# Minibinder mutations against dynein light chain

The target was a eukaryotic dynein light chain.

Target sequence: MSKPVEHKVVIKSVDMADEMQTDCIDVITSAVEKFSVEKDMAASIKREFDKKYQPTWHCIVGKRFGSYVTHETRHFIYMYIDEYAVLLFKSG

Starting minibinder sequence: SIIVRADDGTAFEAILRSPTELALSSERYGPVSLVFDNLDADETPAMKVFRTPDGKRYLLSATARRNADGVLDVYLDIVRLPQ

Backbone model:
């Protein structure tokens, strides 16, 4: 008998199509469930997005960080999943 | 209670038990209990990813709005996450 696993998600800032935003949440959730090291989460997320939505994506996963980036229009999300902040955007 | 259909056709019966607790159940999957912080009538969705016993994942989004009578209307959206 399995117990549901749940994650709290908070979108802090987004410039992204709705379908892609849902895909971000899916990929990011899978990464957080699969890996325990933030760098490995970020690598996994970036690679999946490069494959599905073409290069070049950048991803930062951490619990506390500042950022200031330039991104391609409609290709930016900054969100929390549980304790993790995740920045994902396309540039270049 | 209300019925919310995910985009894969799965029907969930939803009952708001308190300002902080939403209970979902499904004929296929049985009960799933989700706990939120208080729903804010500020247009920002409260979001949770949850998993049914067969391992499927869903994204629940709950948005609250006060109606003309001052009652909190809660709008629910459930989307299947295929990974």
């Amino acid at each position: 008998m399995s117990k549901p696993v749940e994650h709290k998600v908070v979108i802090k800032s987004v410039d992204m199509a709705d379908e892609m935003q849902t895909d971000c949440i899916d990929v990011i959730t899978s990464a957080v469930e699969k890996f325990s090291v933030e760098k490995d989460m970020a690598a996994s997320i970036k690679r999946e997005f490069d494959k599905k939505y073409q290069p070049t994506w950048h991803c930062i996963v951490g619990k506390r960080f500042g950022s200031y980036v330039t991104h391609e229009t409609r290709h930016f999300i900054y969100m929390y999943i549980d304790e993790y902040a995740v920045l994902l955007f396309k540039s270049g | 209670s209300i019925i919310v259909r995910a985009d894969d056709g799965t029907a969930f019966e939803a009952i708001l038990r308190s300002p902080t607790e939403l209970a979902l159940s499904s004929e296929r999957y049985g009960p799933v209990s989700l706990v939120f912080d208080n729903l804010d009538a500020d247009e920002t969705p409260a979001m949770k990813v949850f998993r049914t016993p067969d391992g499927k994942r869903y994204l629940l989004s709950a948005t609250a709005r006060r109606n003309a009578d001052g009652v909190l209307d809660v709008y629910l959206d459930i989307v299947r996450l295929p990974q």

All structures and binding changes described here were predicted computationally, not measured in the laboratory.

## 1. P19R/P82R

With P19R/P82R in place, the binder was predicted to bind about as well as the starting design, which was retained. Loop position 19 made no consistent target contact as either residue. In the C-terminal loop, P82 had only grazed target D26, whereas R82 formed a backbone hydrogen bond with it, to no evident advantage.

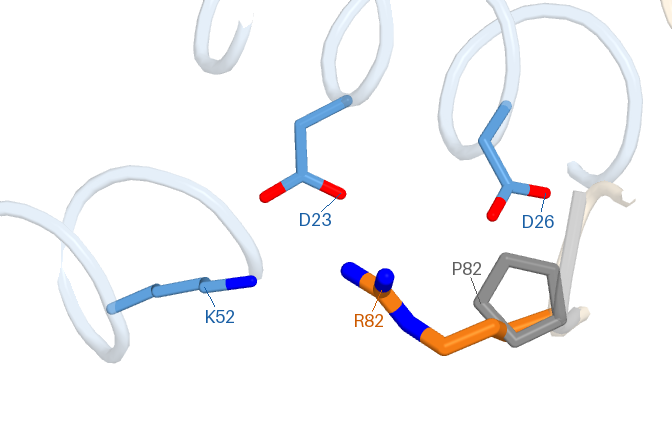
P82R beside target D23, D26 and K52, with the old side chain in gray, the new one in orange and target residues in blue. Only one of the repeated predictions is pictured each time, with dashes for its possible hydrogen bonds; the description keeps to bonds found in a majority of the models.

## 2. P82R/Q83N

The P82R/Q83N variant and the starting design had similar predicted affinity, and neither mutation was kept. R82 again made a backbone hydrogen bond to target D26. The shorter N83 preserved the backbone bond and packing that Q83 had made with D26, but exchanged a hydrogen bond to target S30 for another to D26. The tail thus appeared to tolerate some rearrangement of its polar contacts.

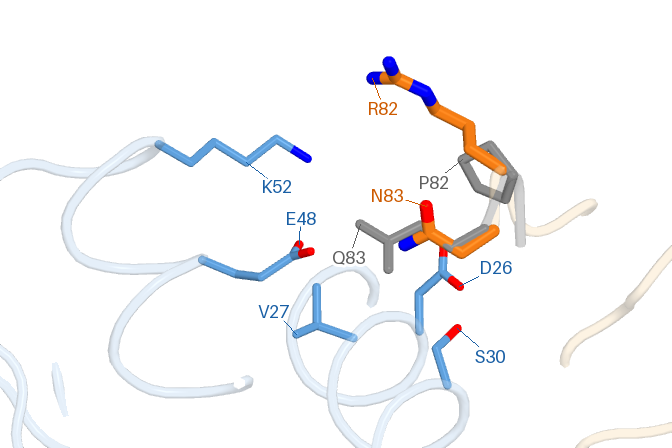
P82R and Q83N with target D26, V27, S30, E48 and K52.

## 3. L34E/R51Y/Q83F

The predicted effect of L34E/R51Y/Q83F on binding was strongly detrimental, and the candidate was discarded. No reliable bound structure emerged, so only the former contacts offered clues. In strand 5, R51 had formed a salt bridge with target E33 and a backbone bond with target V5. Q83 had hydrogen-bonded to target D26 and S30, and L34 in strand 4 had lain near target E6. Aromatic rings at polar sites, or a new acid near E6, could each have contributed.

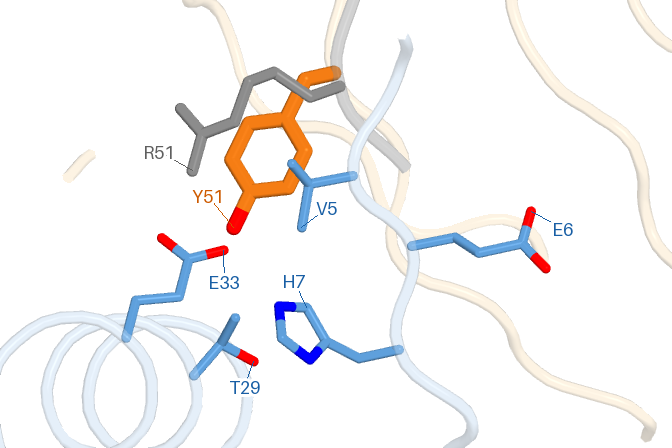
R51Y, with the variant overlaid on the earlier pose, among target V5, E6, H7, T29 and E33.

## 4. K48E/Q83K

Incorporating K48E/Q83K was predicted to reduce affinity sharply, so the starting design remained. The variant could not be placed on the target with confidence. K48 in strand 5 had lain against target E6 and formed a salt bridge with it, so a glutamate there probably introduced repulsion. The simultaneous replacement of Q83, a partner of target D26 and S30, may also have mattered.

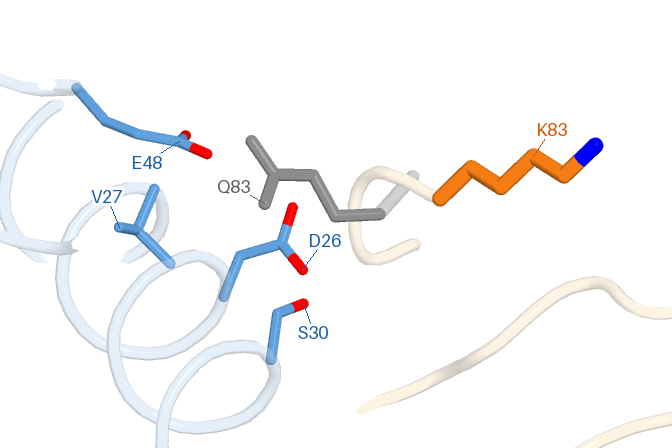
Q83K, with the variant overlaid on the earlier pose, near target D26, V27, S30 and E48.

## 5. V35E/V79K/P82R

Carrying V35E/V79K/P82R, the binder was expected to bind better, and it became the best design so far. Position 35 in strand 4 remained marginally in contact with target E6, as did position 79 in strand 7 with target T22. R82 added its backbone hydrogen bond to target D26, but that bond had also appeared in candidates 1 and 2 without a gain. Replacing exposed valines with charged residues may have suited the polar rim of the interface, although the contacts did not establish this.

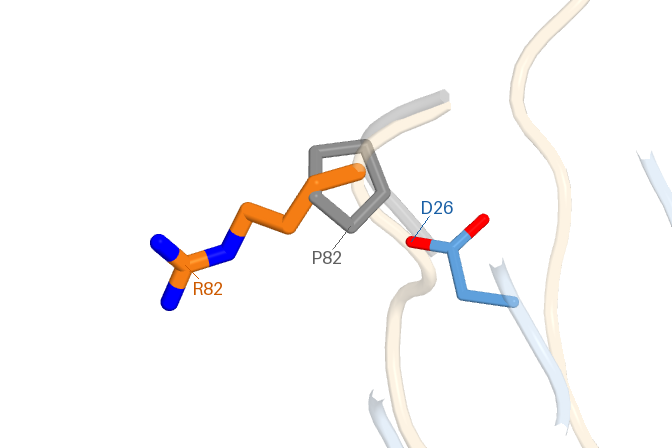
P82R next to target D26.

## 6. T44N/K48E

Relative to the best design so far, the T44N/K48E variant was predicted to bind much more weakly and was dropped. Its binding mode was unresolved. T44 in strand 5 had only brushed target I11, whereas K48 had paired with target E6. The recurrence of a large loss with K48E supported the idea of charge repulsion, though the mutation was not tested alone.

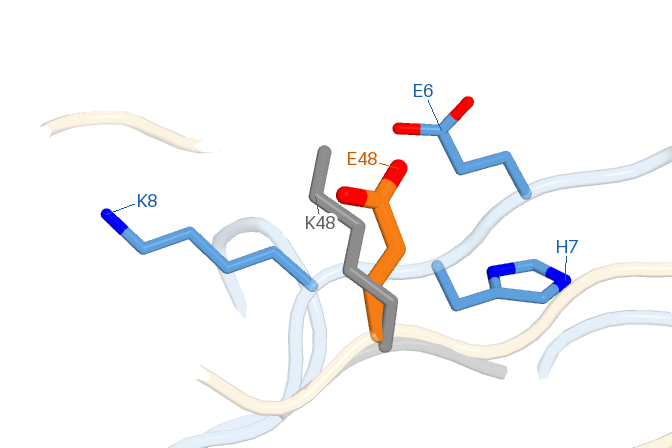
K48E, with the variant overlaid on the earlier pose, beside target E6, H7 and K8.

## 7. F50I/L59E

The computed effect of F50I/L59E on binding was unfavorable, and candidate 5 was retained. In strand 5, I50 rested against target E6, where F50 had only skimmed V5 and E6. Binder P53 gained packing with target S2, and binder K79 a hydrogen bond to target T22. In strand 6, however, L59 had packed against I25 of the target helix, and E59 made only glancing contact with T22 and I25. Exchanging a hydrophobic contact for a charge probably outweighed the additions.

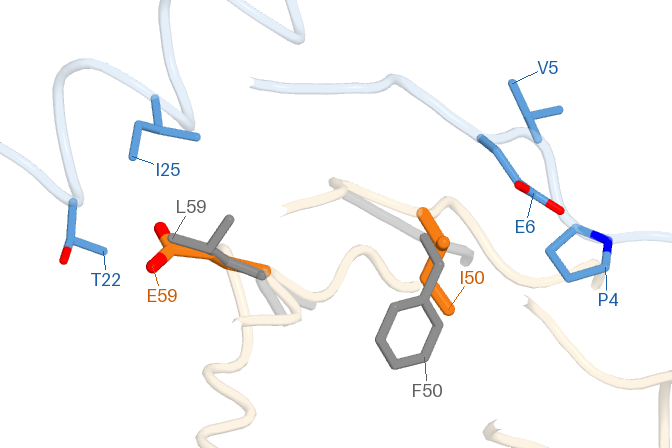
F50I and L59E with target P4, V5, E6, T22 and I25.

## 8. S33T/K48V

Introducing S33T/K48V was predicted to raise affinity substantially, making this the best design so far. In strand 4, T33 formed a backbone hydrogen bond with target E6, which S33 had scarcely reached. V48 gave up the lysine's salt bridge and packing with E6, touching E6 and H7 only lightly. Elsewhere, binder E35 packed against target K8, binder R57 regained packing with target T29 and a salt bridge with target E33, and binder R51 lost its backbone bond to target V5.

Threonine and valine are both β-branched and favor strands, so they may have steadied the sheet where it met the target. The salt bridge at position 48 was evidently dispensable, suggesting that any harm from K48E came from the added acid.

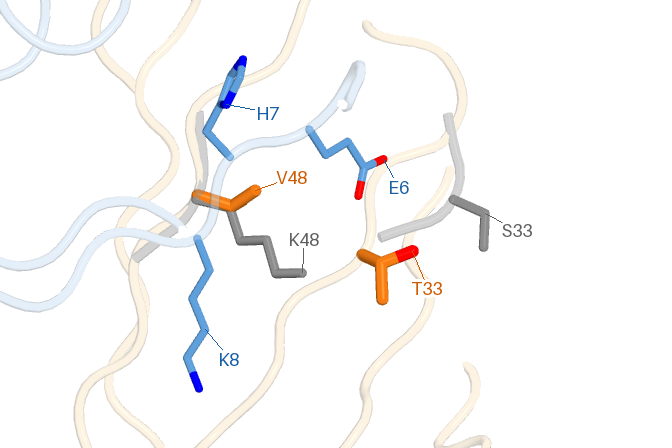
S33T and K48V with target E6, H7 and K8.

## 9. A14G/P31Y

With A14G/P31Y, predicted binding was far worse, and candidate 8 stood. Position 14 in strand 2 made no lasting target contact before or after, and Y31 in strand 4 lost the proline's faint contact with target E6. The larger changes were indirect: the binder's T33, E35 and R57 lost their respective interactions with target E6, K8 and E33, while its R51 recovered the backbone bond to target V5. A flexible glycine or the removal of a rigid proline may have shifted the sheet.

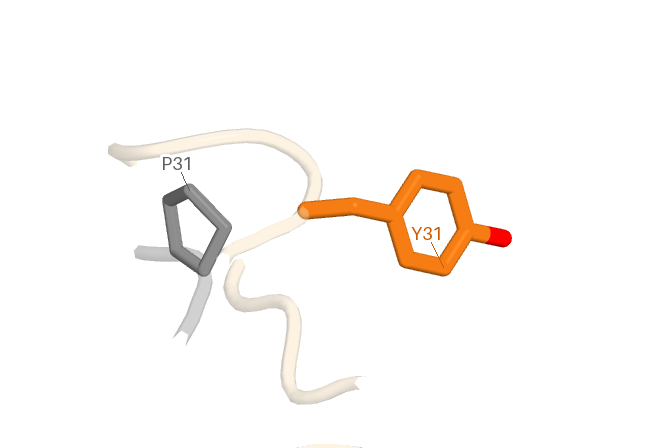
P31Y, with the old binder overlaid on the new pose and no target residue near enough to draw.

## 10. R5H/A14G/P31Y

The R5H/A14G/P31Y variant was modelled as binding much more weakly than the best design so far and was set aside. Binder position 5, in strand 1, lay away from the target as either residue, and G14 and Y31 again made no stable contact. Binder E35 lost its packing with target K8, binder R57 lost its salt bridge with target E33, and the bond from binder R51 to target V5 returned. R5H therefore did not offset the other mutations.

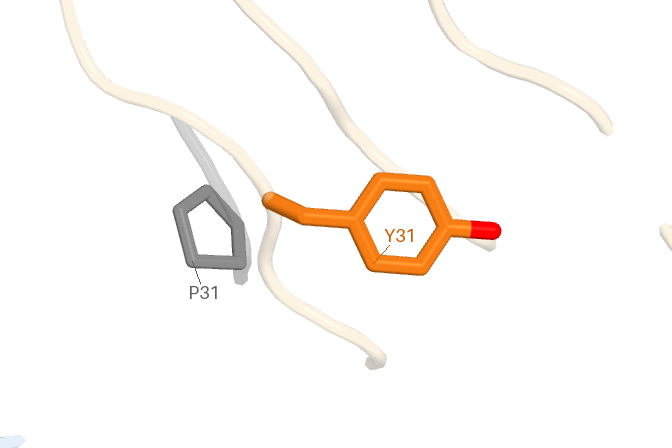
P31Y, with no target residue near enough to draw.

## 11. R51N/R82M

The predicted effect of R51N/R82M on binding was roughly neutral, and the pair was not adopted. N51 lost the salt bridge to target E33 and only grazed target V5. M82 lost a salt bridge that R82 made with target D23 in candidate 8, but kept the backbone bond to target D26. These exposed ion pairs seemed to contribute little, perhaps because water competes for them and binder R57 could also pair with E33.

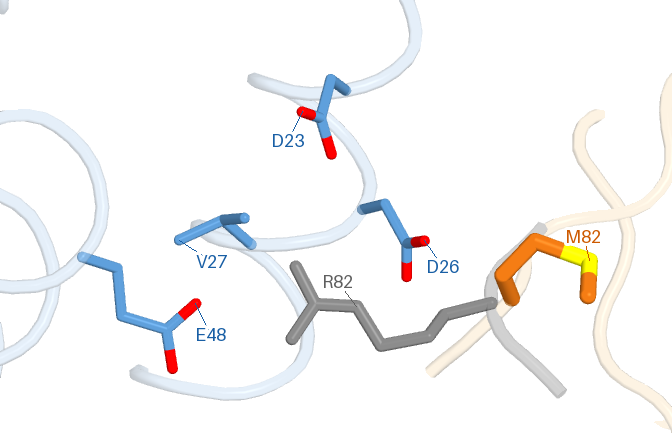
R82M with target D23, D26, V27 and E48.

## 12. V49H/L59Y

Incorporating V49H/L59Y was expected to lower affinity greatly, and the candidate was rejected. No dependable complex was obtained. V49 in strand 5 had paired its backbone with target H7 and packed against target T29, while L59 had covered target I25. Larger, more polar rings probably fitted poorly where the binder's sheet met the target helix, although either mutation could have been responsible.

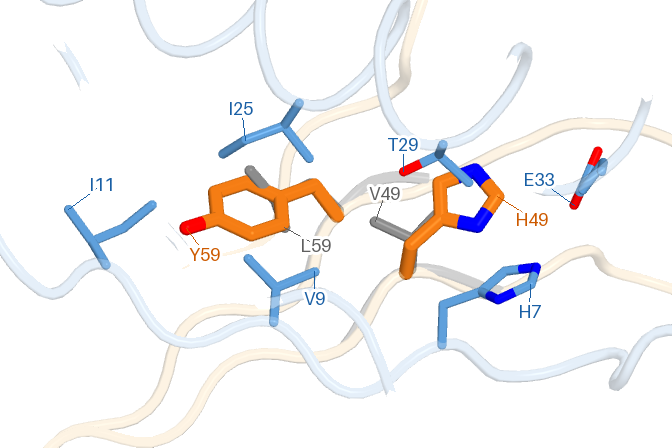
V49H and L59Y, with the variant overlaid on the earlier pose, among target H7, V9, I11, I25, T29 and E33.

## 13. I2V/P31Y/Q83N

With I2V/P31Y/Q83N in place, the binder was predicted to bind far worse, leaving candidate 8 ahead. Neither V2 in strand 1 nor Y31 held a target contact. N83 made a backbone bond to target D26, whereas Q83 had no persistent contact in candidate 8. Binder R51 regained its bond to target V5, and binder R57 traded packing with target T29 for a hydrogen bond. Binder T33 and E35, however, lost their interactions with target E6 and K8. P31Y was shared with candidates 9 and 10, making it the likeliest cause of the strand 4 disturbance, though it was never isolated.

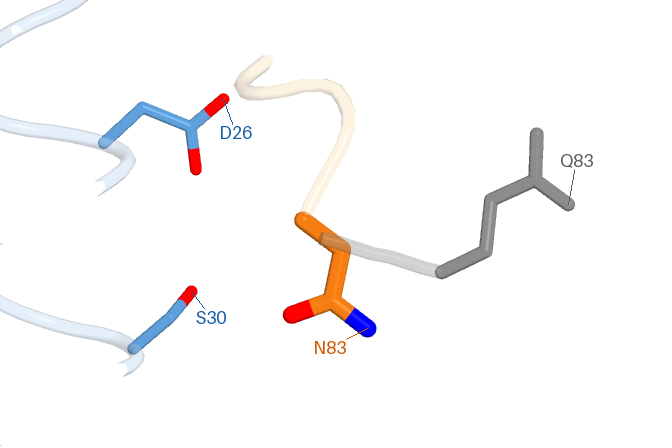
Q83N, with the old binder overlaid on the new pose, near target D26 and S30.

## 14. V32P/K79S/R82H

Compared with the best design so far, V32P/K79S/R82H had much weaker predicted binding and was not kept. Its placement on the target was uncertain. Binder V32 and K79 had only lightly contacted target E6 and T22, respectively, and R82 had bonded to target D23 and D26. Since candidate 11 had tolerated losing R82, a plausible cause was the proline, which lacks a backbone NH and could have distorted strand 4 next to T33.

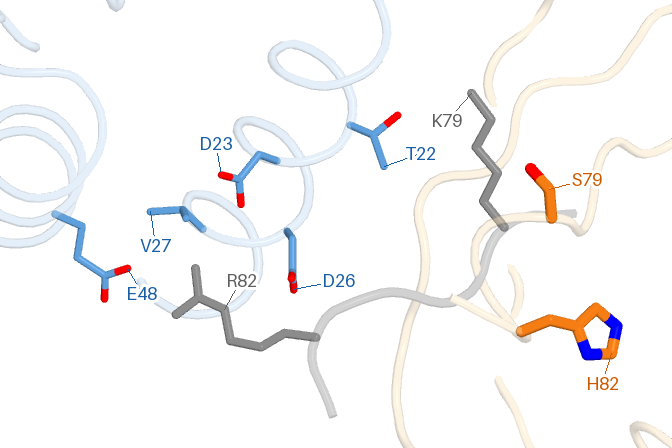
K79S and R82H, with the variant overlaid on the earlier pose, near target T22, D23, D26, V27 and E48.

## 15. S1G/A11R

The computed effect of S1G/A11R on binding was favorable, and this became the best design so far. Neither loop position engaged the target consistently, before or after mutation. Binder K79 gained a hydrogen bond to target T22, while binder R57 lost its packing with target T29. These indirect changes did not clearly explain the gain.

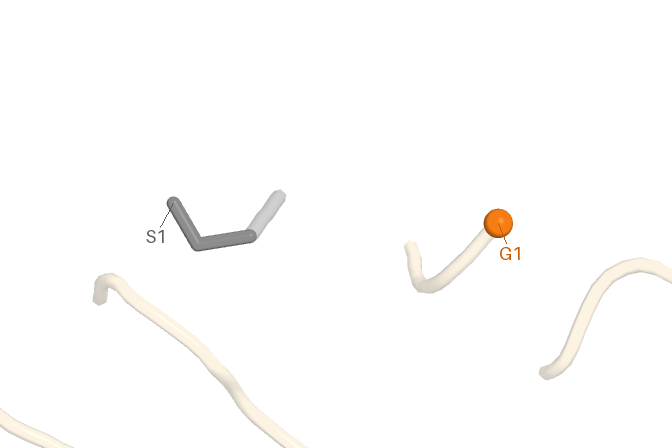
S1G, with the old binder overlaid on the new pose and no target residue near enough to draw.

## 16. V32F/R82K

Introducing V32F/R82K was predicted to reduce affinity, and candidate 15 was retained. F32, like the valine, only skirted target E6. K82 kept the backbone bond to target D26 and avoided the arginine's close approach to the like-charged target K52. Binder R51 and R57 gained hydrogen bonds to target V5 and T29, respectively. However, the salt bridges from binder D37 to target K8 and from R57 to target E33 disappeared, as did the bond from binder K79 to target T22. Because position 82 had tolerated other residues, the bulky F32 may have shifted the interface.

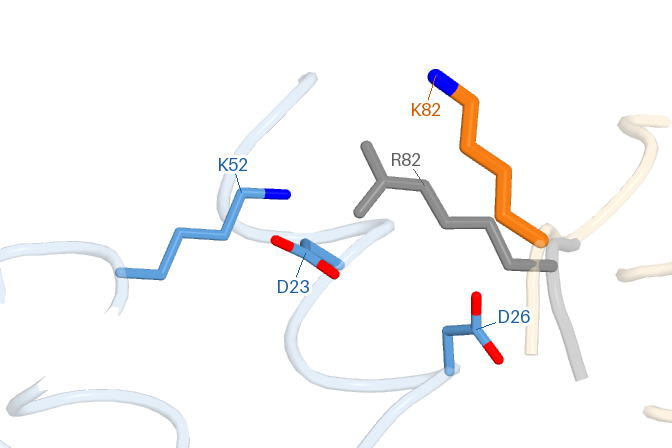
R82K with target D23, D26 and K52.

## Best design and target preferences

Candidate 15 was the best design overall, carrying S1G/A11R/S33T/V35E/K48V/V79K/P82R. It was predicted to bind far better than the starting design, with a confidently modelled interface.

Final sequence: GIIVRADDGTRFEAILRSPTELALSSERYGPVTLEFDNLDADETPAMVVFRTPDGKRYLLSATARRNADGVLDVYLDIKRLRQ

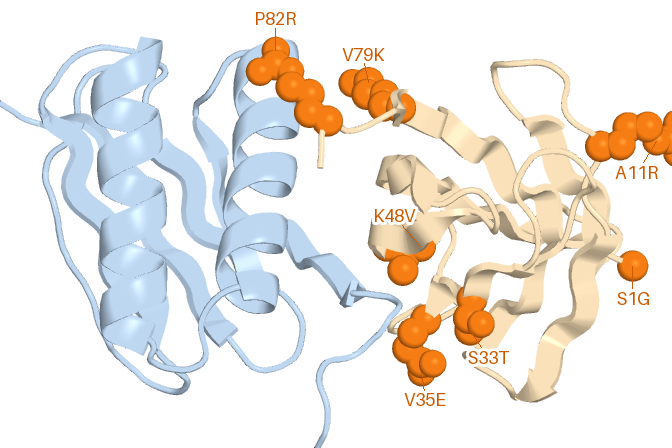
The final complex, with the target in pale blue, the binder in pale orange and side chains that differ from the start as orange spheres.

The predictions favored a binder that paired with the target's edge strand while covering the adjacent helix. Binder M47 and V49 made backbone bonds to target V9 and H7. Aliphatic side chains suited this core, with M47 against target V9 and I11, V49 against target T29 and L59 against target I25. Beside it, the β-branched pair T33 and V48 was favored near target E6.

Polar and charged residues suited the rim. Binder E35 and D37 met target K8, binder R57 engaged target D26, S30 and E33, and binder K79 bonded to target T22. The binder's tail held target D26 through L81 packing and backbone bonds from positions 82 and 83, while the arginines at 51 and 82 appeared replaceable.

The predictions disfavored designs with an acid at binder position 48 or 59, large rings at 49 and 59, proline or phenylalanine at 32, or tyrosine in place of P31. Because these mutations always came with others, each warning is an inference, but together they favored compact hydrophobic contacts and an undisturbed strand 4.